# Refining a minibinder against an EthD domain-containing protein

The starting design was a helical minibinder of 73 residues, set against a largely helical surface of an EthD domain-containing protein from an unclassified Pseudogymnoascus.

Target sequence: MPFIVLLFFSRKAGISPEDFKAHFEKNHIPLIQSLAGNAFPVKHTRMYITREADANGDYPAQVIMGKQEDFDYDAIAQMEFEDAAAFYSFIGSRKDKEILRALEEDDEKFSDPTKTKAVVLGEICVTMRGNQN

Starting binder: GLSPEERDERFIEFIARMMEDMAEILEDEDGDPEELLEQLDRVLEFLEERAGENPRFRLYASLIQLFIRNVRR

The binder's first helix ran along the target from Ala84 to Leu100. Its Met19, Met22, Ala23 and Leu26 gathered around target Tyr88, while Asp8, Glu9 and Ile12 met target Lys97. From the third helix, Leu63 and Phe67 made backbone hydrogen bonds to that tyrosine, and Arg56 formed a salt bridge with target Glu104.

All structures and binding effects described here were computed, and none has been tested by experiment. Each step mutated the parent sequence, meaning the best binder up to that point.

## Step 1. Glu20→Leu

With Glu20→Leu, the design ranked higher than the start. The glutamate, in the first helix, had hydrogen-bonded to target Ser89. Leucine gave up that bond but lay against both Ser89 and Gly92. Glycine leaves a shallow patch on a helix, and covering it with a nonpolar side chain probably helped in this setting. The mutation was carried forward.

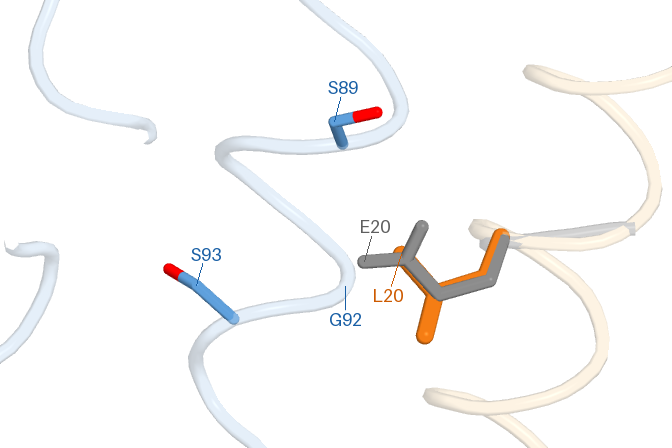
Glu20→Leu, with the old side chain in gray, the new one in orange and target Ser89, Gly92 and Ser93 in blue. Only one of the repeated predictions is pictured each time, with dashes for its possible hydrogen bonds; the discussion ignores those that don't recur across predictions.

## Step 2. Glu13→Leu

Predicted affinity was much lower after Glu13→Leu. The glutamate had only grazed target Lys95 and Asp96, whereas leucine pressed against both and reached Lys97 and Leu100. Neighboring contacts shifted: binder Glu9 gained a salt bridge to target Arg101, but Asp8 lost its bridge to target Lys97, and Ile12 lost target Asp96 and Lys97. In this background, the leucine may have displaced more than it supplied. It was not kept.

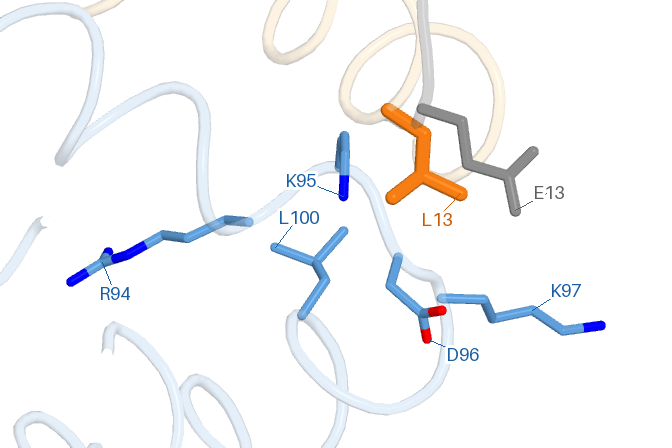
Glu13→Leu near target Lys95, Asp96, Lys97 and Leu100, with the old binder laid onto the new pose.

## Step 3. Ile12→His + Ala23→Lys + Leu66→Ile

This combination ranked far lower and was discarded. In the parent sequence, Ile12 met target Asp96, Lys97 and Leu100, Ala23 nestled among target Ala85, Tyr88 and Ser89, and Leu66 made only slight contact. The mutant could not be placed reliably on the target. A long, charged lysine may have crowded the alanine's niche, though no single mutation could be blamed.

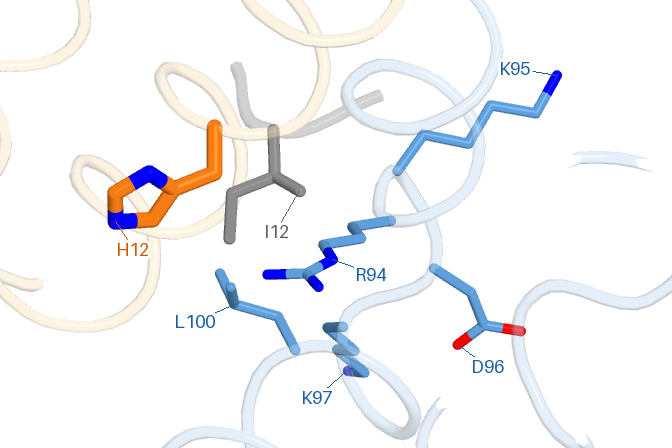
Ile12→His with target Asp96, Lys97 and Leu100.

## Step 4. Ala16→Tyr + Glu27→Ala + Leu66→Met

Together, these mutations gave higher predicted affinity. Ala16 had touched target Gly92 and Lys95, while the larger tyrosine spanned Ile91, Arg94, Lys95 and Leu100. In the third helix, flexible Met66 settled against target Phe3, Phe87 and Tyr88. Ala27 largely withdrew from target Ala85.

Binder Arg17 and Leu20 also gained contact with target Lys95, although Asp8 and Ile12 lost their hold on target Lys97. Fuller nonpolar packing at positions 16 and 66 plausibly outweighed the losses. All three mutations entered the parent sequence.

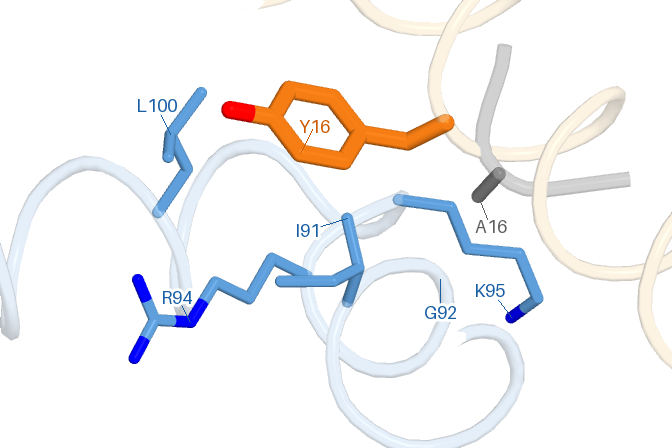
Ala16→Tyr among target Ile91, Gly92, Arg94, Lys95 and Leu100.

## Step 5. Glu13→Asp + Leu20→Met + Leu63→Met

The resulting design ranked much lower, and the parent sequence stood. Asp13 stayed at the fringe of target Lys95. Met20 kept target Ser89 and Gly92 but lost Lys95, while Met63 added packing against target Tyr88 and Ile91. These modest contact changes did not explain so large a fall.

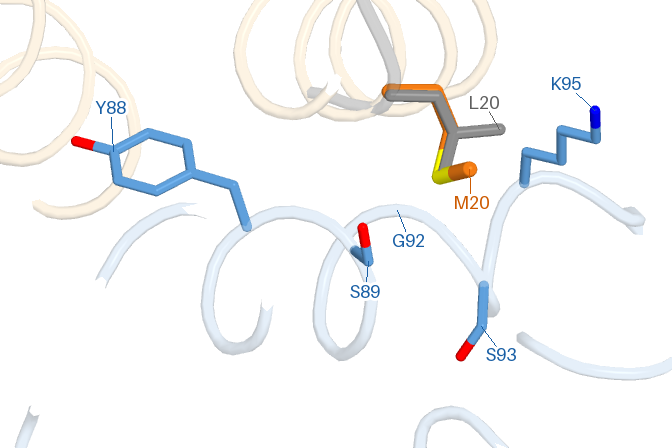
Leu20→Met beside target Ser89, Gly92 and Lys95.

## Step 6. Arg17→Gln + Leu26→Met + Arg56→His

Predicted affinity was essentially unchanged by this set. Gln17 added a hydrogen bond to target Lys95, and Met26 covered target Ala84, Ala85 and Tyr88 as leucine had. The shorter, mostly neutral His56 lost the salt bridge to target Glu104. Gains and losses may have canceled, or each may have mattered little. None of the mutations was retained.

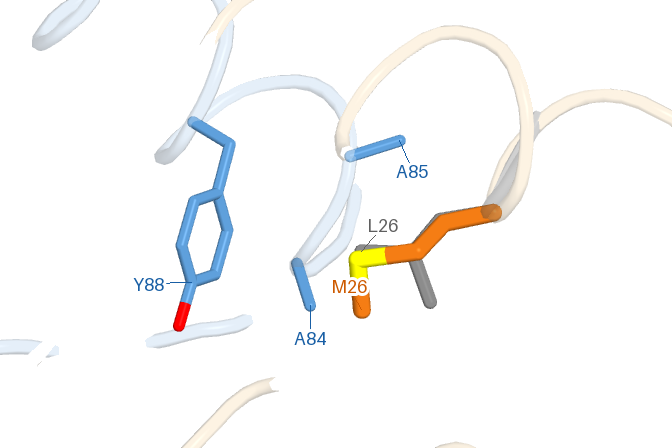
Leu26→Met beside target Ala84, Ala85 and Tyr88.

## Step 7. Tyr16→Asn + Ala23→Gly + Arg56→Gly

With these three smaller side chains, the binder ranked far lower and was set aside. Asn16 hydrogen-bonded to the backbone of target Arg94 but no longer reached Ile91 or Leu100. Gly23 scarcely met the surface that alanine had filled, and Gly56 lost target Glu104. The new hydrogen bond apparently could not replace the lost packing, and the glycines may also have loosened their helices.

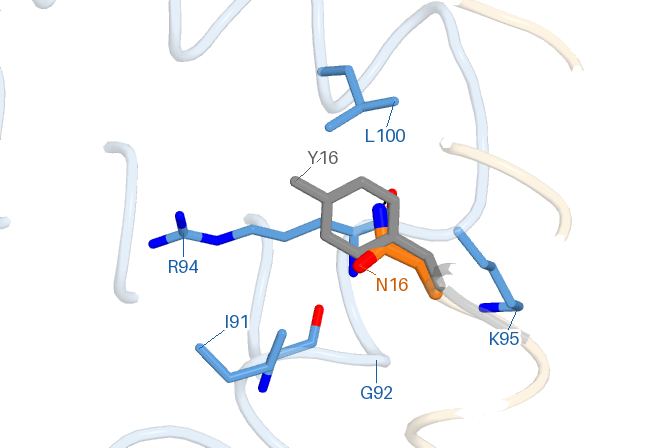
Tyr16→Asn with target Ile91, Arg94, Lys95 and Leu100.

## Step 8. Ala27→Leu + Arg56→Asn + Leu63→Tyr

This variant had much lower predicted affinity and was dropped. Its position on the target was too uncertain for contacts to be read. The parent's Leu63 sat close against target Phe87 and Tyr88, so a rigid tyrosine ring might have lacked room there, but the other mutations could also have contributed.

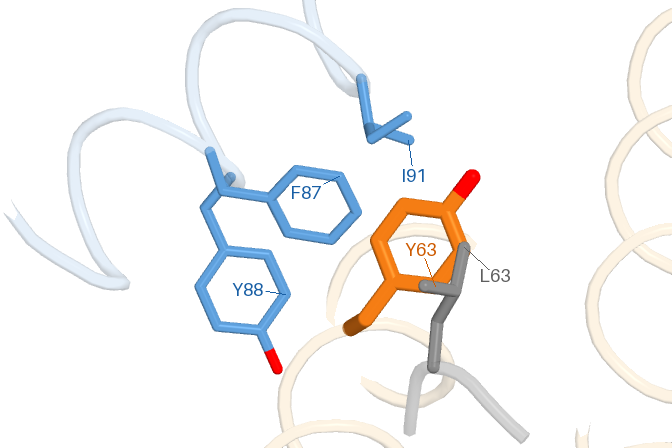
Leu63→Tyr with target Phe87, Tyr88 and Ile91.

## Step 9. Glu13→Leu + Met22→Ala + Phe57→His

The three mutations left the design ranked lower. Leu13 reached target Lys95, Lys97 and Leu100, and Ala22 still touched target Tyr88. However, binder Tyr16 lost target Leu100, and Ala23 lost target Ala85. Position 57 had no lasting contact with the target in either form, so any effect of histidine probably arose within the binder. The parent sequence was kept.

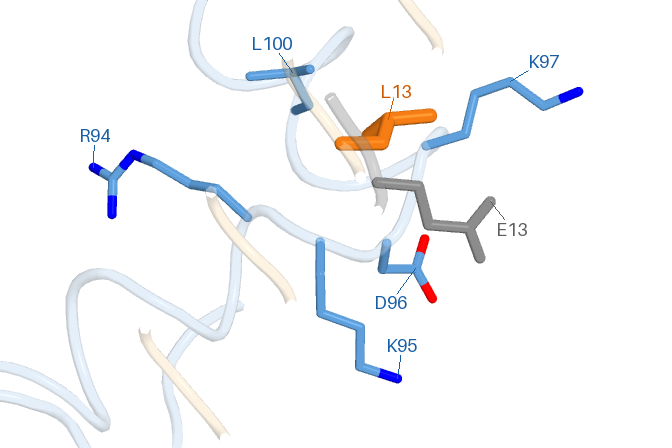
Glu13→Leu beside target Lys95, Lys97 and Leu100.

## Step 10. Arg17→Glu + Leu20→Glu + Ala23→Gly

Predicted affinity was lower for this combination, which was not adopted. Glu17 remained against target Lys95, and Glu20 formed a salt bridge with that lysine while leaving Ser89 and Gly92. Gly23 again lost most of its contact with target Ala85, Tyr88 and Ser89. An exposed charge pair may have been too little compensation for thinning the packing on successive helical turns.

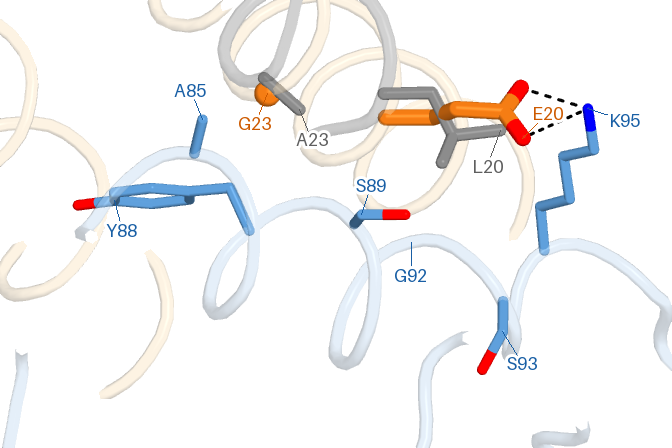
Leu20→Glu + Ala23→Gly along target Ala85, Tyr88, Ser89, Gly92 and Lys95.

## Step 11. Glu13→Leu + Phe46→Glu + Asn70→Leu

This design ranked higher and became the parent sequence. Leu13 lay against target Lys95, Lys97 and Leu100, and binder Glu9 gained contact with Lys97. Leucine can suit such a site because lysine has a long hydrocarbon stem beneath its charge. Leu70 brushed target Ala84 and Tyr88, while position 46, in the second helix, stayed off the interface.

Unlike in steps 2 and 9, Leu13 arrived without loss of contacts elsewhere. That may explain the difference, although the gain could also have come from Glu46 or Leu70.

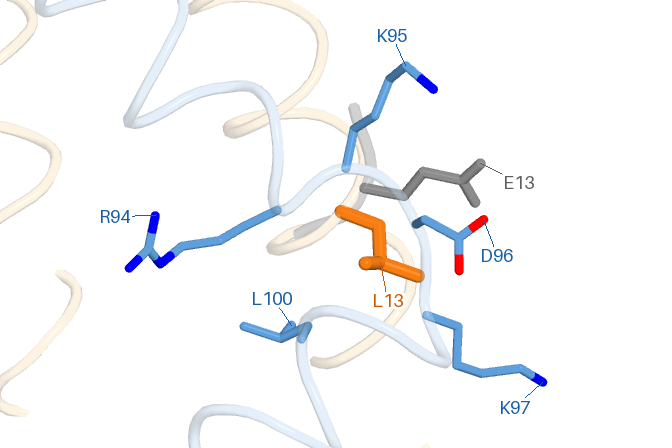
Glu13→Leu with target Arg94, Lys95, Asp96, Lys97 and Leu100.

## Step 12. Arg17→Asp

Reversing the charge with Arg17→Asp left the ranking about level. Aspartate rested against target Lys95 as arginine had, without forming a salt bridge, which suggested that charge mattered little at this position. Arginine stayed in the parent sequence.

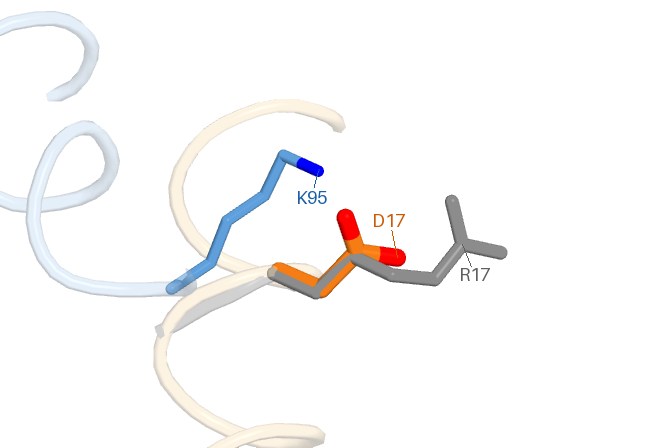
Arg17→Asp next to target Lys95.

## Step 13. Leu20→Glu + Met22→Ala + Arg56→Gly

These mutations made little difference to predicted affinity and were not carried forward. Glu20 again exchanged target Ser89 and Gly92 for a salt bridge with Lys95. Ala22 kept target Tyr88, Gly56 lost target Glu104, and Ala23 slipped away from target Ala85.

Leu20 and Arg56 thus appeared replaceable in this background. By inference, Ala23→Gly became a likelier contributor to the declines in steps 7 and 10, although those had a different parent.

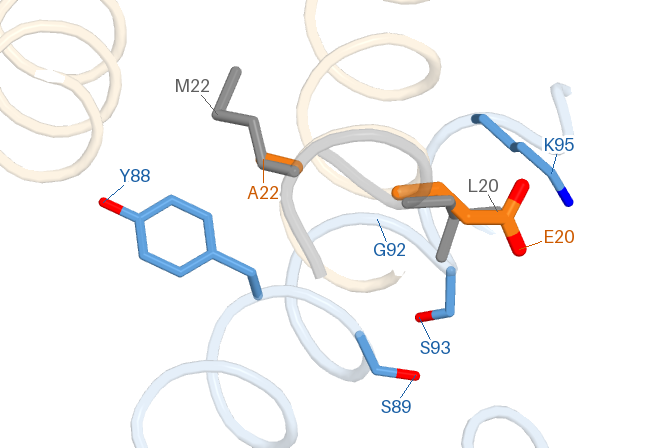
Leu20→Glu + Met22→Ala near target Tyr88, Ser89, Gly92 and Lys95.

## Step 14. Met19→Thr + Leu26→Tyr + Ala27→Lys

The binder carrying these first-helix mutations ranked far lower and was rejected. Thr19 still touched target Tyr88 and Ile91 and added hydrogen bonds to the backbone of Tyr88 and Gly92. Tyr26 kept target Ala84 and Ala85 but lost Tyr88, while Lys27 leaned on Ala85. Poorer nonpolar enclosure of the target's tyrosine was a plausible cause, as was threonine's weaker tendency to form a helix.

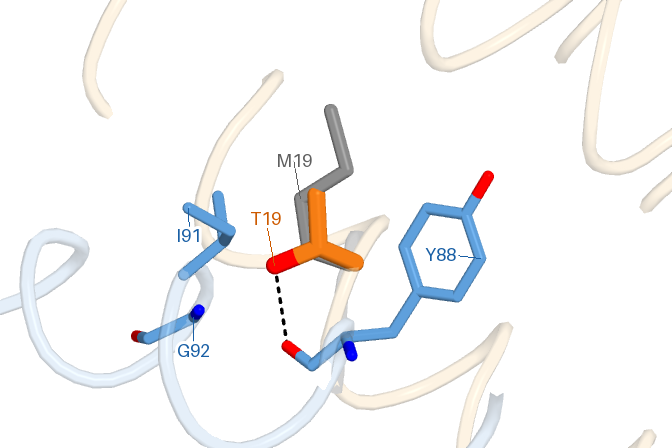
Met19→Thr beside target Tyr88, Ile91 and Gly92.

## Step 15. Arg56→Lys + Leu59→Met + Val71→Ala

This third-helix variant ranked about even with the parent sequence, which was retained. Lys56 preserved the positive charge and the salt bridge to target Glu104. Positions 59 and 71 made no persistent contact before or after, consistent with the neutral result.

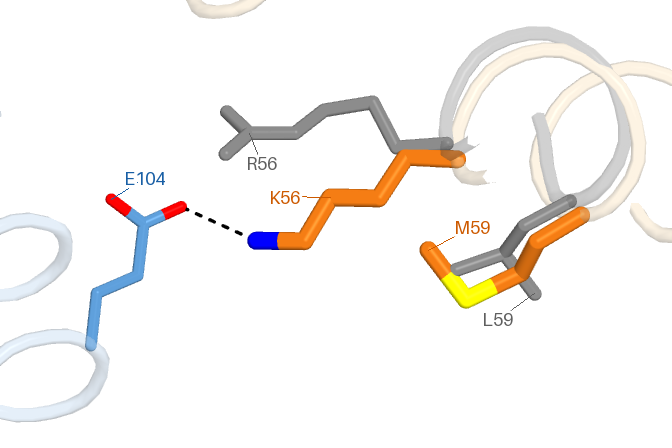
Arg56→Lys + Leu59→Met with target Glu104.

## Step 16. Ile12→Tyr + Arg56→Asn + Met66→Leu

Lower predicted affinity followed these mutations, and they were not kept. Tyr12 made firmer contact with target Leu100, but Asn56 lost the salt bridge, and Leu66 only skimmed target Phe3, Phe87, Tyr88 and Val120, where methionine had fitted closely. Since losing the bridge had been tolerated in steps 6 and 13, weaker packing at position 66 seemed the likelier cause, though a cost from Tyr12 was not excluded.

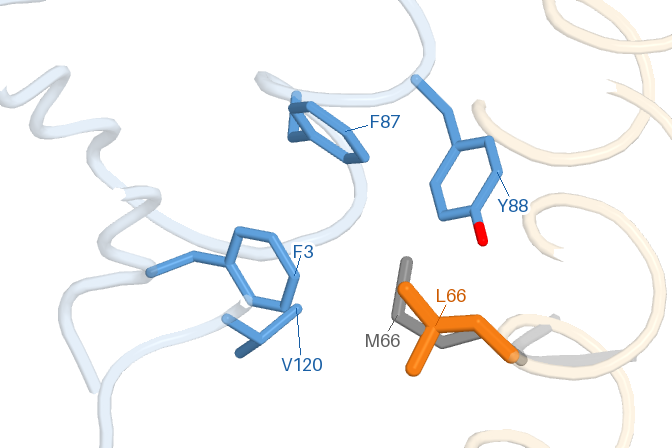
Met66→Leu among target Phe3, Phe87, Tyr88 and Val120.

## The final design and what the target favors

The best design came from step 11 and ranked far higher than the start, with a confidently predicted interface. It carried Glu13→Leu + Ala16→Tyr + Glu20→Leu + Glu27→Ala + Phe46→Glu + Leu66→Met + Asn70→Leu.

Final binder: GLSPEERDERFILFIYRMMLDMAEILADEDGDPEELLEQLDRVLEELEERAGENPRFRLYASLIQMFIRLVRR

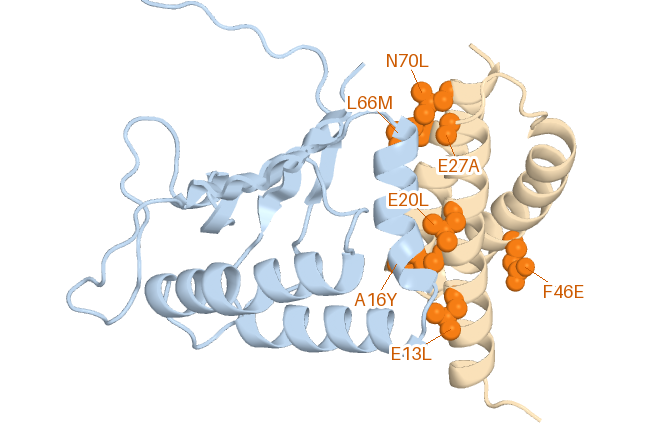
The final complex, with the target in pale blue, the binder in pale orange and side chains that differ from the start as orange spheres.

The predictions favored a nonpolar enclosure for target Tyr88, built from binder Met19, Leu26, Leu63 and Phe67, with a small alanine at position 23. They also favored designs with a large aromatic residue at 16, reaching target Ile91 and Leu100, and a flexible methionine at 66, reaching target Phe3 and Phe87. Leucine at 20 helped but was not indispensable, and the value of leucine at 13 depended on the surrounding sequence. Charge at 17 and the salt bridge from 56 appeared to matter less.

Although mostly tested in combination, the changes to avoid were glycine or lysine at 23, short polar residues at 16 or 19, and tyrosine at 26 or 63. On this surface, the models generally preferred closely fitted nonpolar side chains to added hydrogen bonds or charge pairs.